Biochemist: The target is the bacterial UPF0102 protein EBS_0418: MARTQQDGQRSERQAEDWLRSRGLVLVARNHRCRQGEIDLVMRDGDTLVFIEVRLRRHTGFGGAIASVDRRKQQRLIAAARHWLHRHPWDGPCRFDVVGLDGGQEPEWIRNAFDAG

The starting design is an antibody Fv, numbered sequentially along each chain: VH: EVQLVESGGGLVQPGGSLRLSCAASGFTIGYFKMNWVRQAPGKGLEWVGEIKSKINLGTTHYAESVKGRFTISRDDSKNSLYLQMNSLKTEDTAVYYCARLTYFYYTDDPDGVPEQPWGQGTTVTVSS VL: DIVMTQTPLSLSVTPGQPASISCKSSQSLLHEDGYTFLNWVLQKPGQSPQRLIYEVSKRDSGVPDRFSGSGSGTDFTLKISRVEAEDVGVYYCMQQLGPTTFGQGTKLEIK

Predicted complex (target, then binder):
Amino acid sequence: MARTQQDGQRSERQAEDWLRSRGLVLVARNHRCRQGEIDLVMRDGDTLVFIEVRLRRHTGFGGAIASVDRRKQQRLIAAARHWLHRHPWDGPCRFDVVGLDGGQEPEWIRNAFDAG
Amino acid sequence: EVQLVESGGGLVQPGGSLRLSCAASGFTIGYFKMNWVRQAPGKGLEWVGEIKSKINLGTTHYAESVKGRFTISRDDSKNSLYLQMNSLKTEDTAVYYCARLTYFYYTDDPDGVPEQPWGQGTTVTVSS
Amino acid sequence: DIVMTQTPLSLSVTPGQPASISCKSSQSLLHEDGYTFLNWVLQKPGQSPQRLIYEVSKRDSGVPDRFSGSGSGTDFTLKISRVEAEDVGVYYCMQQLGPTTFGQGTKLEIK
Repeated sequence: MARTQQDGQRSERQAEDWLRSRGLVLVARNHRCRQGEIDLVMRDGDTLVFIEVRLRRHTGFGGAIASVDRRKQQRLIAAARHWLHRHPWDGPCRFDVVGLDGGQEPEWIRNAFDAG
Repeated sequence: EVQLVESGGGLVQPGGSLRLSCAASGFTIGYFKMNWVRQAPGKGLEWVGEIKSKINLGTTHYAESVKGRFTISRDDSKNSLYLQMNSLKTEDTAVYYCARLTYFYYTDDPDGVPEQPWGQGTTVTVSS
Repeated sequence: DIVMTQTPLSLSVTPGQPASISCKSSQSLLHEDGYTFLNWVLQKPGQSPQRLIYEVSKRDSGVPDRFSGSGSGTDFTLKISRVEAEDVGVYYCMQQLGPTTFGQGTKLEIK
């Protein structure tokens, strides 16, 4: 538990720092509700971005996006709706996935899935 | 260019019904919360109601003065917003505006401030 | 609903003189995220309303620097340092922390 959580927290901070270098602005970390959680909430211009961070060692074929299955997508959408209920944001939103490898540049999948 | 164009206004008797339309161009209406605002002759602005974006399940809210009589809907395939007005009263007489009253998180770049387009308005007159 | 109360309801100002409009809300407009959801809207004669100031003090694009907004919590002020003929119209404060509500409006005229 402790080592896995520390690895996850380091990965999330690495993704955050990298996304900031790409021009995104941090809004929130680790938003949680009963139905799911969001690793990072950031702004990319006029768009609010809900971000899932994945370790690429577990992605195999298809990269980081393949490791975010339908069930995980639904949990992310539920958590995003919970965040939007508590924070009066009425502009565009999207969901991104960032895949991390310890030695390589992150894989960044913009608009990885749609809330439908 | 971002635009909103209202239509459907007219003269109607008390107790009657009317449906207003608002056509959006230059942006995807379902990504935003949309509002109806009205202005009675010689009076100030009065918010009528809102419909939230698709991610927020299109949830609607209404001013108490119109609750139960007015219904806001959106047709994403036509990029259009609607206001169905039932059981109209003389006090509903007004110019009706659709508006995208978007808030974004603060930015230091003034050119990054989101537009808040309003339509030109459509006039509803409720009179015997 | 959050009630917005403006004073005065009308102003008649000599060109070049300052003007000040007060707006009070029935509850704080400060969100826990640190944002205060108070805007000022101007409706010029014969025109649709347009945003003038967002987030208390931020001028919208193209708004002259003679317009300034200030305040916090429940008390807000719009000031015009030197009123010009083009500034005539009705000014509304507007909140969006909850369902949108407007103040009664303040009509600005040139005398």

How does it sit?

Structural biologist: All structures and binding outcomes here are computed predictions, with no assay behind them. The Fv gathers around the target loop from H87 to P92. VH K33 forms a salt bridge with target D90, CDR-H3 lies against target W89 and D90, and CDR-H2 reaches target R81 and L84. From VL, CDR-L1 meets target R86 through P88.

Biochemist: Is the VH L101D candidate a stronger or weaker binder than the start?

Structural biologist: Much weaker, by prediction. This CDR-H3 leucine only grazes target D90, yet with aspartate the complex has no reliable arrangement. The leucine may support the loop's shape, and an acid near D90 could add repulsion.

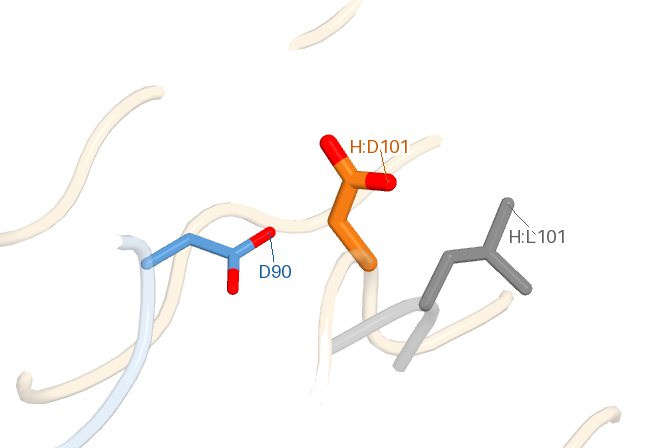
VH L101D overlaid on the earlier pose near target D90, with the old side chain gray, the new one orange and target residues blue. Only one of the repeated predictions is pictured each time, with dashes for its possible hydrogen bonds; the description keeps to bonds found in a majority of the models.

Biochemist: Does VH Y103R hurt binding?

Structural biologist: No, it is predicted to help, and this candidate becomes the current lead. In CDR-H3, tyrosine offers just a backbone hydrogen bond to target D90. Arginine keeps that, lies against target P88 and D90, and adds a salt bridge to D90. A long, flexible polar side chain seems to suit this acidic spot.

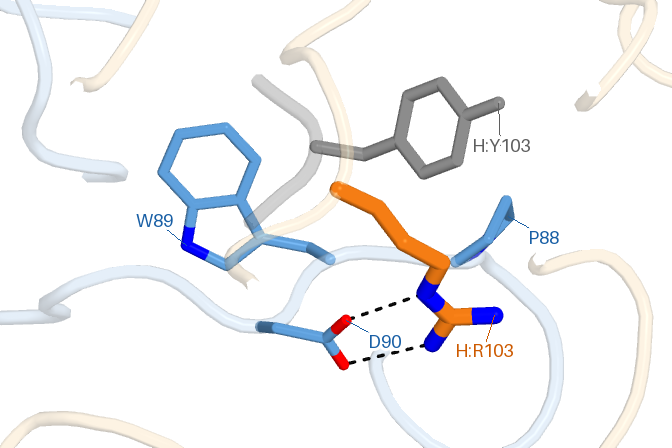
VH Y103R with target P88, W89 and D90.

Biochemist: Should VH I55Q go into affinity maturation?

Structural biologist: No, it is expected to undermine binding badly. This CDR-H2 isoleucine nestles against target L84, C93, F95 and A115, while its backbone bonds to target R81. With glutamine, the Fv cannot be placed with confidence. That greasy patch probably offers an amide little in return for shedding its water.

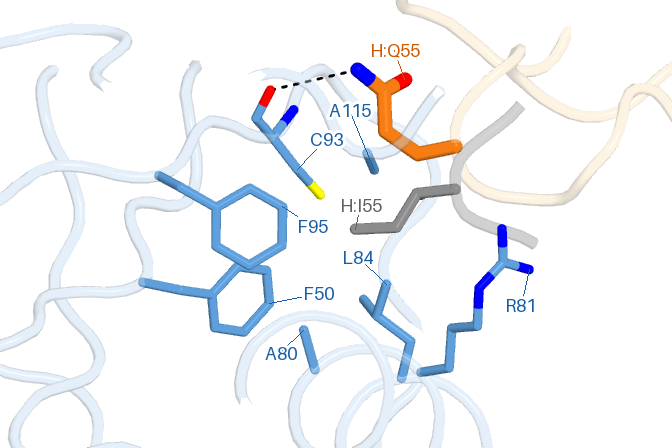
VH I55Q with target R81, L84, C93, F95 and A115.

Biochemist: Is VH Y105E stronger or weaker than the current lead?

Structural biologist: Far weaker, as modelled. The CDR-H3 tyrosine rests on target W89, and glutamate leaves no convincing bound structure. I infer that a charge is poorly accommodated against the tryptophan ring.

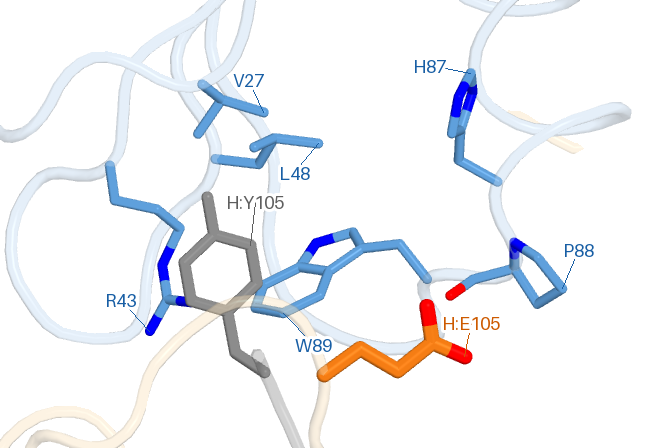
VH Y105E with target V27, R43, P88 and W89.

Biochemist: Does VH F32L hurt?

Structural biologist: Yes, predicted binding falls sharply. At this CDR-H1 position, both residues touch target G91 and P92. Elsewhere, VH I55 loses target C93, while VH Y106 gains contacts with target V27 and R43. Those shifts don't clearly explain the drop, but a flat ring may cover glycine and proline better than a branched chain does.

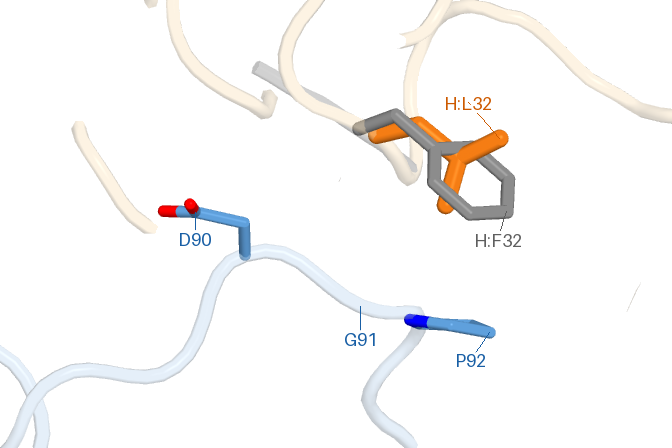
VH F32L with target D90, G91 and P92.

Biochemist: Should VH F32E go forward?

Structural biologist: No, it severely undermines computed binding. Phenylalanine's packing on target G91 and P92 gives way to an uncertain pose. Glutamate lacks the broad nonpolar face, and nearby target D90 may repel it.

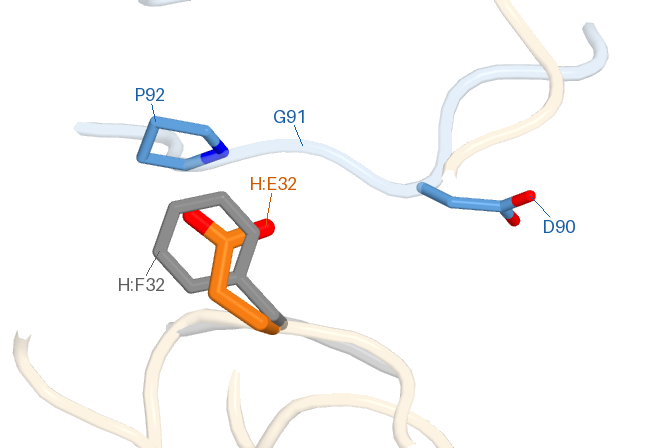
VH F32E overlaid on the earlier pose, with target D90, G91 and P92.

Biochemist: Is VH L101N stronger or weaker?

Structural biologist: Much weaker in the prediction. Leucine hardly reaches target D90, but asparagine yields no dependable complex. Since asparagine is neutral, charge repulsion cannot be the whole story here. Losing hydrophobic support for CDR-H3 seems more likely.

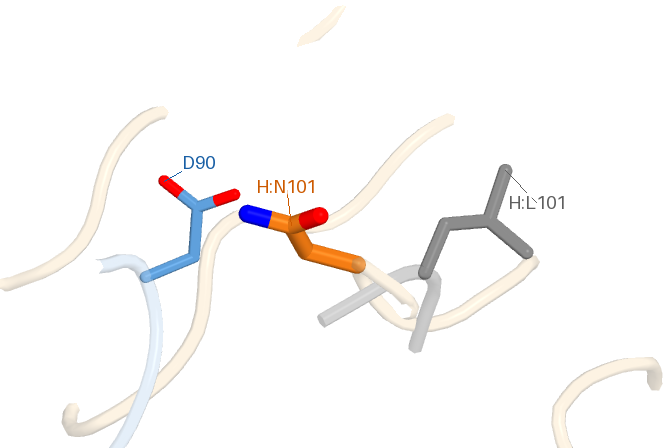
VH L101N overlaid on the earlier pose, with target D90.

Biochemist: Does VH N56Q hurt binding?

Structural biologist: No, it helps greatly in the model, and joins VH Y103R in the current lead. The CDR-H2 asparagine only brushes target L84, whereas glutamine settles against it. The extra methylene probably supplies the reach while preserving the amide chemistry.

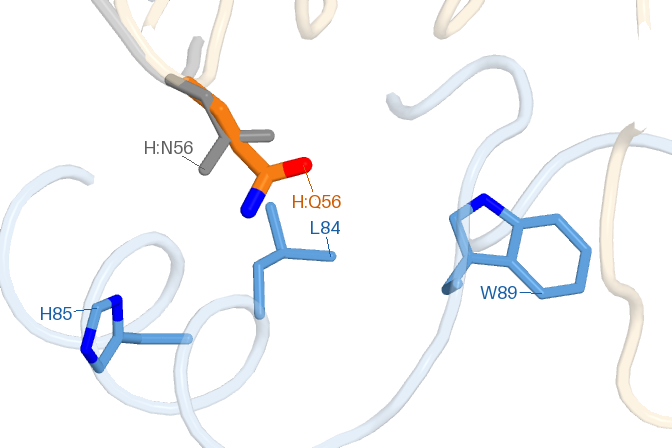
VH N56Q with target L84, H85 and W89.

Biochemist: Does VH R103V belong in the maturation round?

Structural biologist: No, it is expected to weaken binding. Valine retains a backbone hydrogen bond to target D90, but gives up the salt bridge and the packing on target P88 and D90. VH Y105 and G112 also lose contacts, although VL H31 gains one with target H87. Valine looks too short and nonpolar to engage the aspartate.

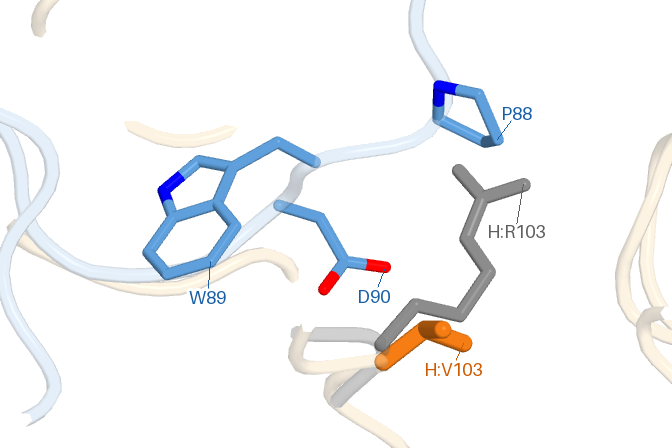
VH R103V with target P88, W89 and D90.

Biochemist: Is VH Y105V a stronger or weaker binder?

Structural biologist: Stronger, by prediction, so the current lead takes this swap too. Tyrosine touches target V27, W83 and W89. Valine sits against target P88 and W89 and keeps the backbone bond to target R43. Meanwhile, VH Y106 gains target W89 and VH T107 gains target R43. A compact hydrophobic residue may let its neighbours settle closer.

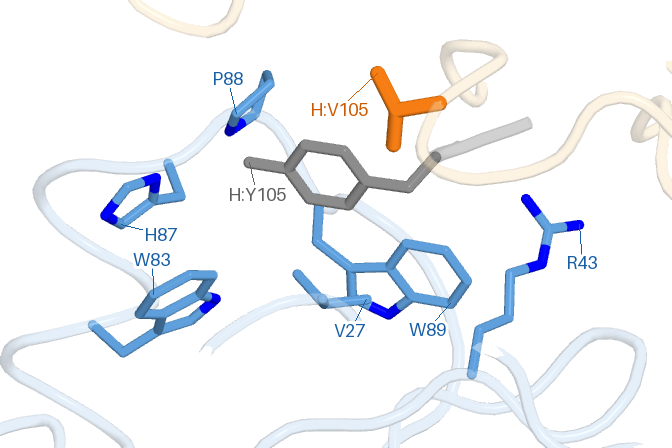
VH Y105V with target V27, R43, W83, P88 and W89.

Biochemist: Does VH L101Y hurt?

Structural biologist: Yes, modelled binding suffers greatly. Leucine's faint touch on target D90 is replaced by no consistent contact. VH R103 and V105 lose their backbone bonds to target D90 and R43, respectively, and VH Y106 leaves target W89. The bulky ring may distort CDR-H3, suggesting that shape matters here alongside hydrophobicity.

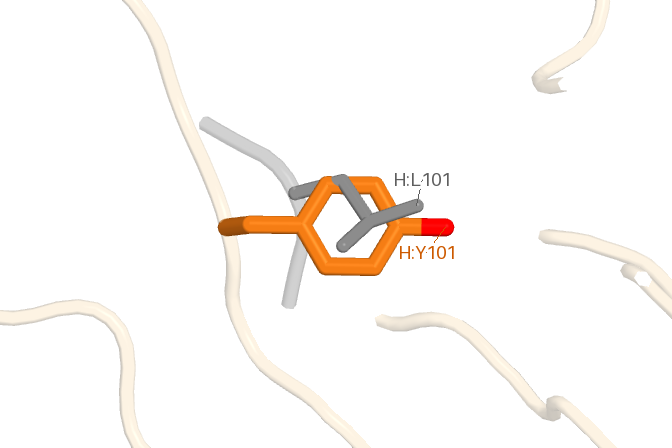
VH L101Y, with no target residue close enough to draw.

Biochemist: Should VH R103H be carried forward?

Structural biologist: No, the predicted loss is large. Histidine touches target P88, W89 and D90 and hydrogen-bonds to D90, but the salt bridge goes and VH V105 loses target P88. The contacts hardly account for so large a drop. Perhaps a rigid ring fits less easily than a flexible chain.

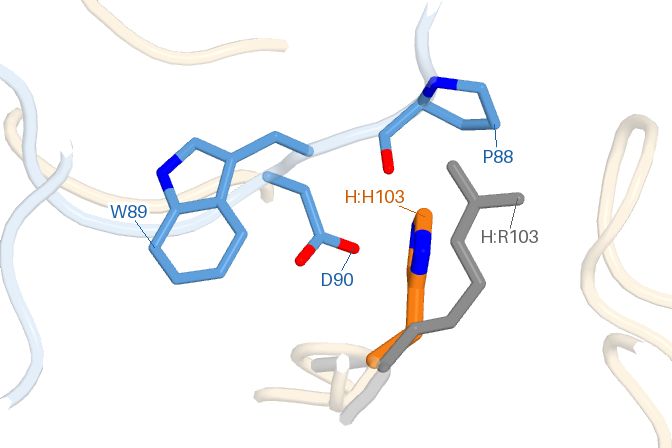
VH R103H with target P88, W89 and D90.

Biochemist: On the current lead, is VH F32L stronger or weaker?

Structural biologist: Weaker again, as computed. Leucine still meets target G91 and P92, while VH G112 loses its backbone bond to target R43. A loss in both backgrounds supports a preference for the aromatic ring.

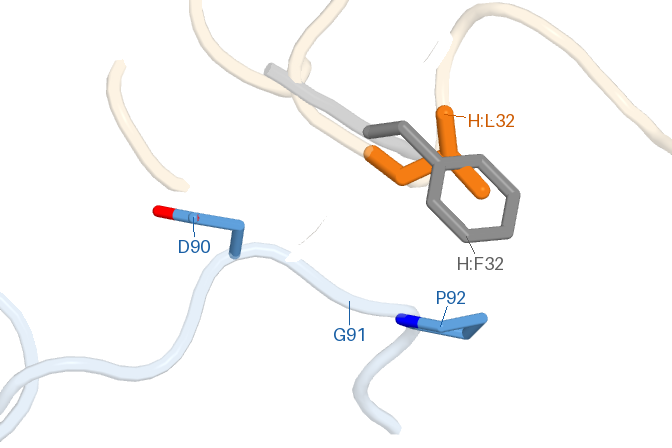
VH F32L beside target D90, G91 and P92.

Biochemist: Does VH L57V hurt binding?

Structural biologist: No, predicted binding is essentially unchanged, and the current lead keeps leucine. Both side chains lean on target R81 from CDR-H2, so the shorter one apparently suffices.

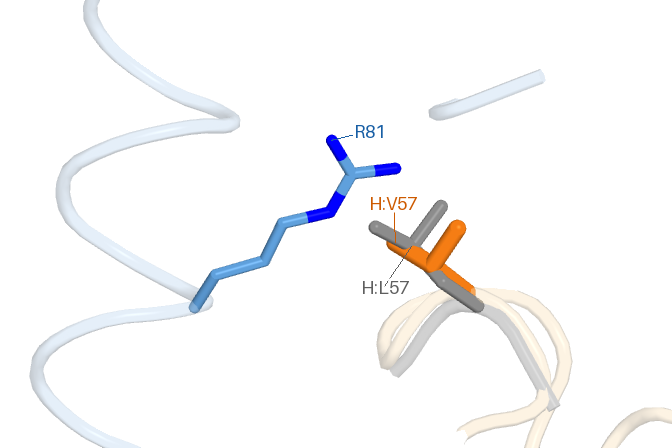
VH L57V with target R81.

Biochemist: Should VH L57I go into maturation?

Structural biologist: It is optional, as modelled binding seems unaffected, and leucine stays. Isoleucine makes the same contact with target R81, which suggests that branching matters little here.

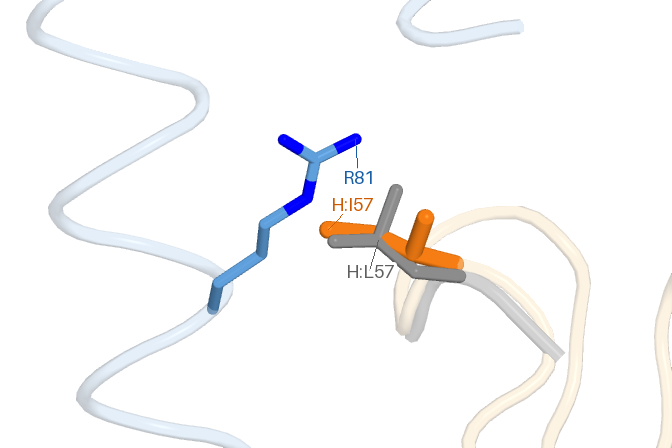
VH L57I with target R81.

Biochemist: Is VH R103Q stronger or weaker?

Structural biologist: Neither. It is predicted to be about on par, and arginine remains. Glutamine packs against target P88, W89 and D90 and hydrogen-bonds to both the backbone and side chain of D90, though VH V105 loses target W89. Those bonds may offset the missing salt bridge, so positive charge appears dispensable.

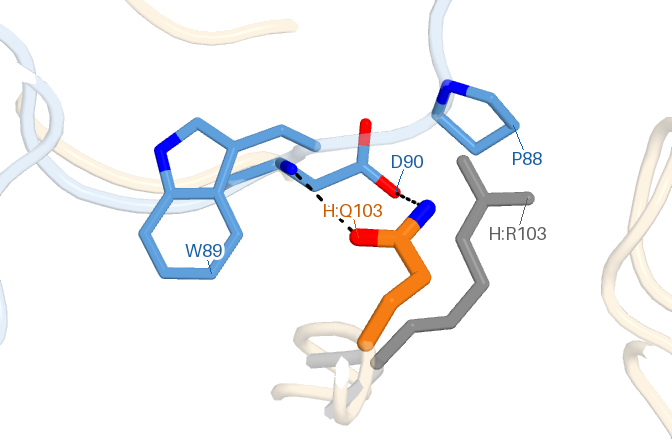
VH R103Q with target P88, W89 and D90.

Biochemist: Does VL D33Q hurt?

Structural biologist: Yes, it lowers predicted binding. The CDR-L1 aspartate hydrogen-bonds to target H87, whereas glutamine merely rests against it. VH F104 gains packing on target D46 and W89, apparently without making up the difference. The short carboxylate probably suits the histidine better.

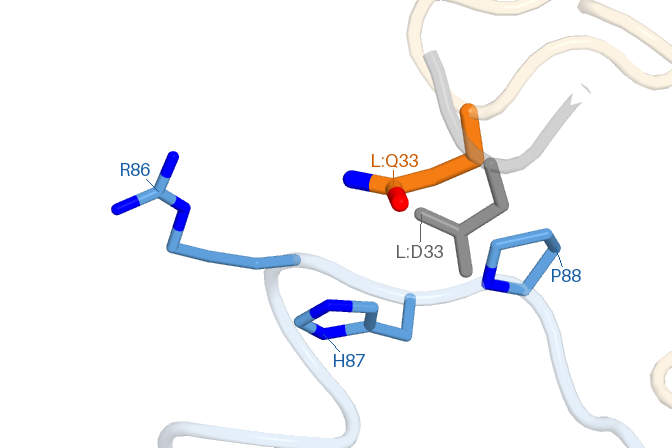
VL D33Q with target R86, H87 and P88.

Biochemist: Which candidate is best overall?

Structural biologist: The one carrying VH N56Q, Y103R and Y105V, which is predicted to bind far better than the start, with a confidently modelled interface. Its sequence is: VH: EVQLVESGGGLVQPGGSLRLSCAASGFTIGYFKMNWVRQAPGKGLEWVGEIKSKIQLGTTHYAESVKGRFTISRDDSKNSLYLQMNSLKTEDTAVYYCARLTRFVYTDDPDGVPEQPWGQGTTVTVSS VL: DIVMTQTPLSLSVTPGQPASISCKSSQSLLHEDGYTFLNWVLQKPGQSPQRLIYEVSKRDSGVPDRFSGSGSGTDFTLKISRVEAEDVGVYYCMQQLGPTTFGQGTKLEIK

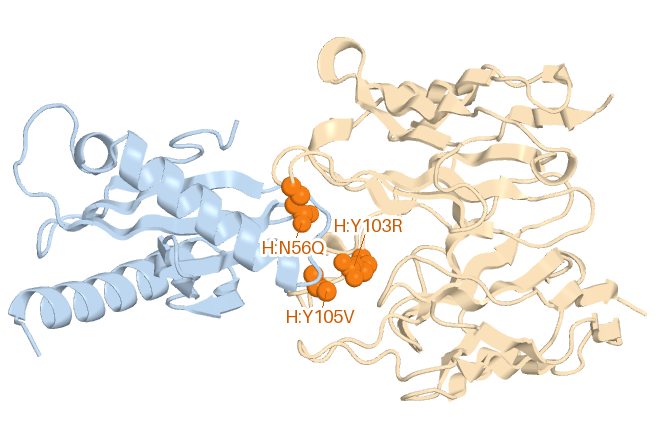
The whole final complex, with the target pale blue, the binder pale orange and side chains that differ from the start as orange spheres.

Biochemist: What does this target want from a binder?

Structural biologist: The predictions favor polar partners for target D90, surrounded by well-fitted nonpolar packing. VH K33 supplies a salt bridge there, and VH 103 does best with a long, flexible hydrogen-bond donor, arginine or glutamine. For packing, they favor phenylalanine at VH 32 over target G91 and P92, isoleucine at VH 55 against the patch around target F95, and compact valine at VH 105 beside target W89.

They also prefer glutamine at VH 56 to reach target L84, aspartate at VL 33 to bond with target H87, and leucine at VH 101, despite its scant contact. VH 57 accepts leucine, valine or isoleucine. They argue against acids at VH 32 and 105, glutamine at VH 55, valine or histidine at VH 103, and either small polar or bulky aromatic replacements at VH 101.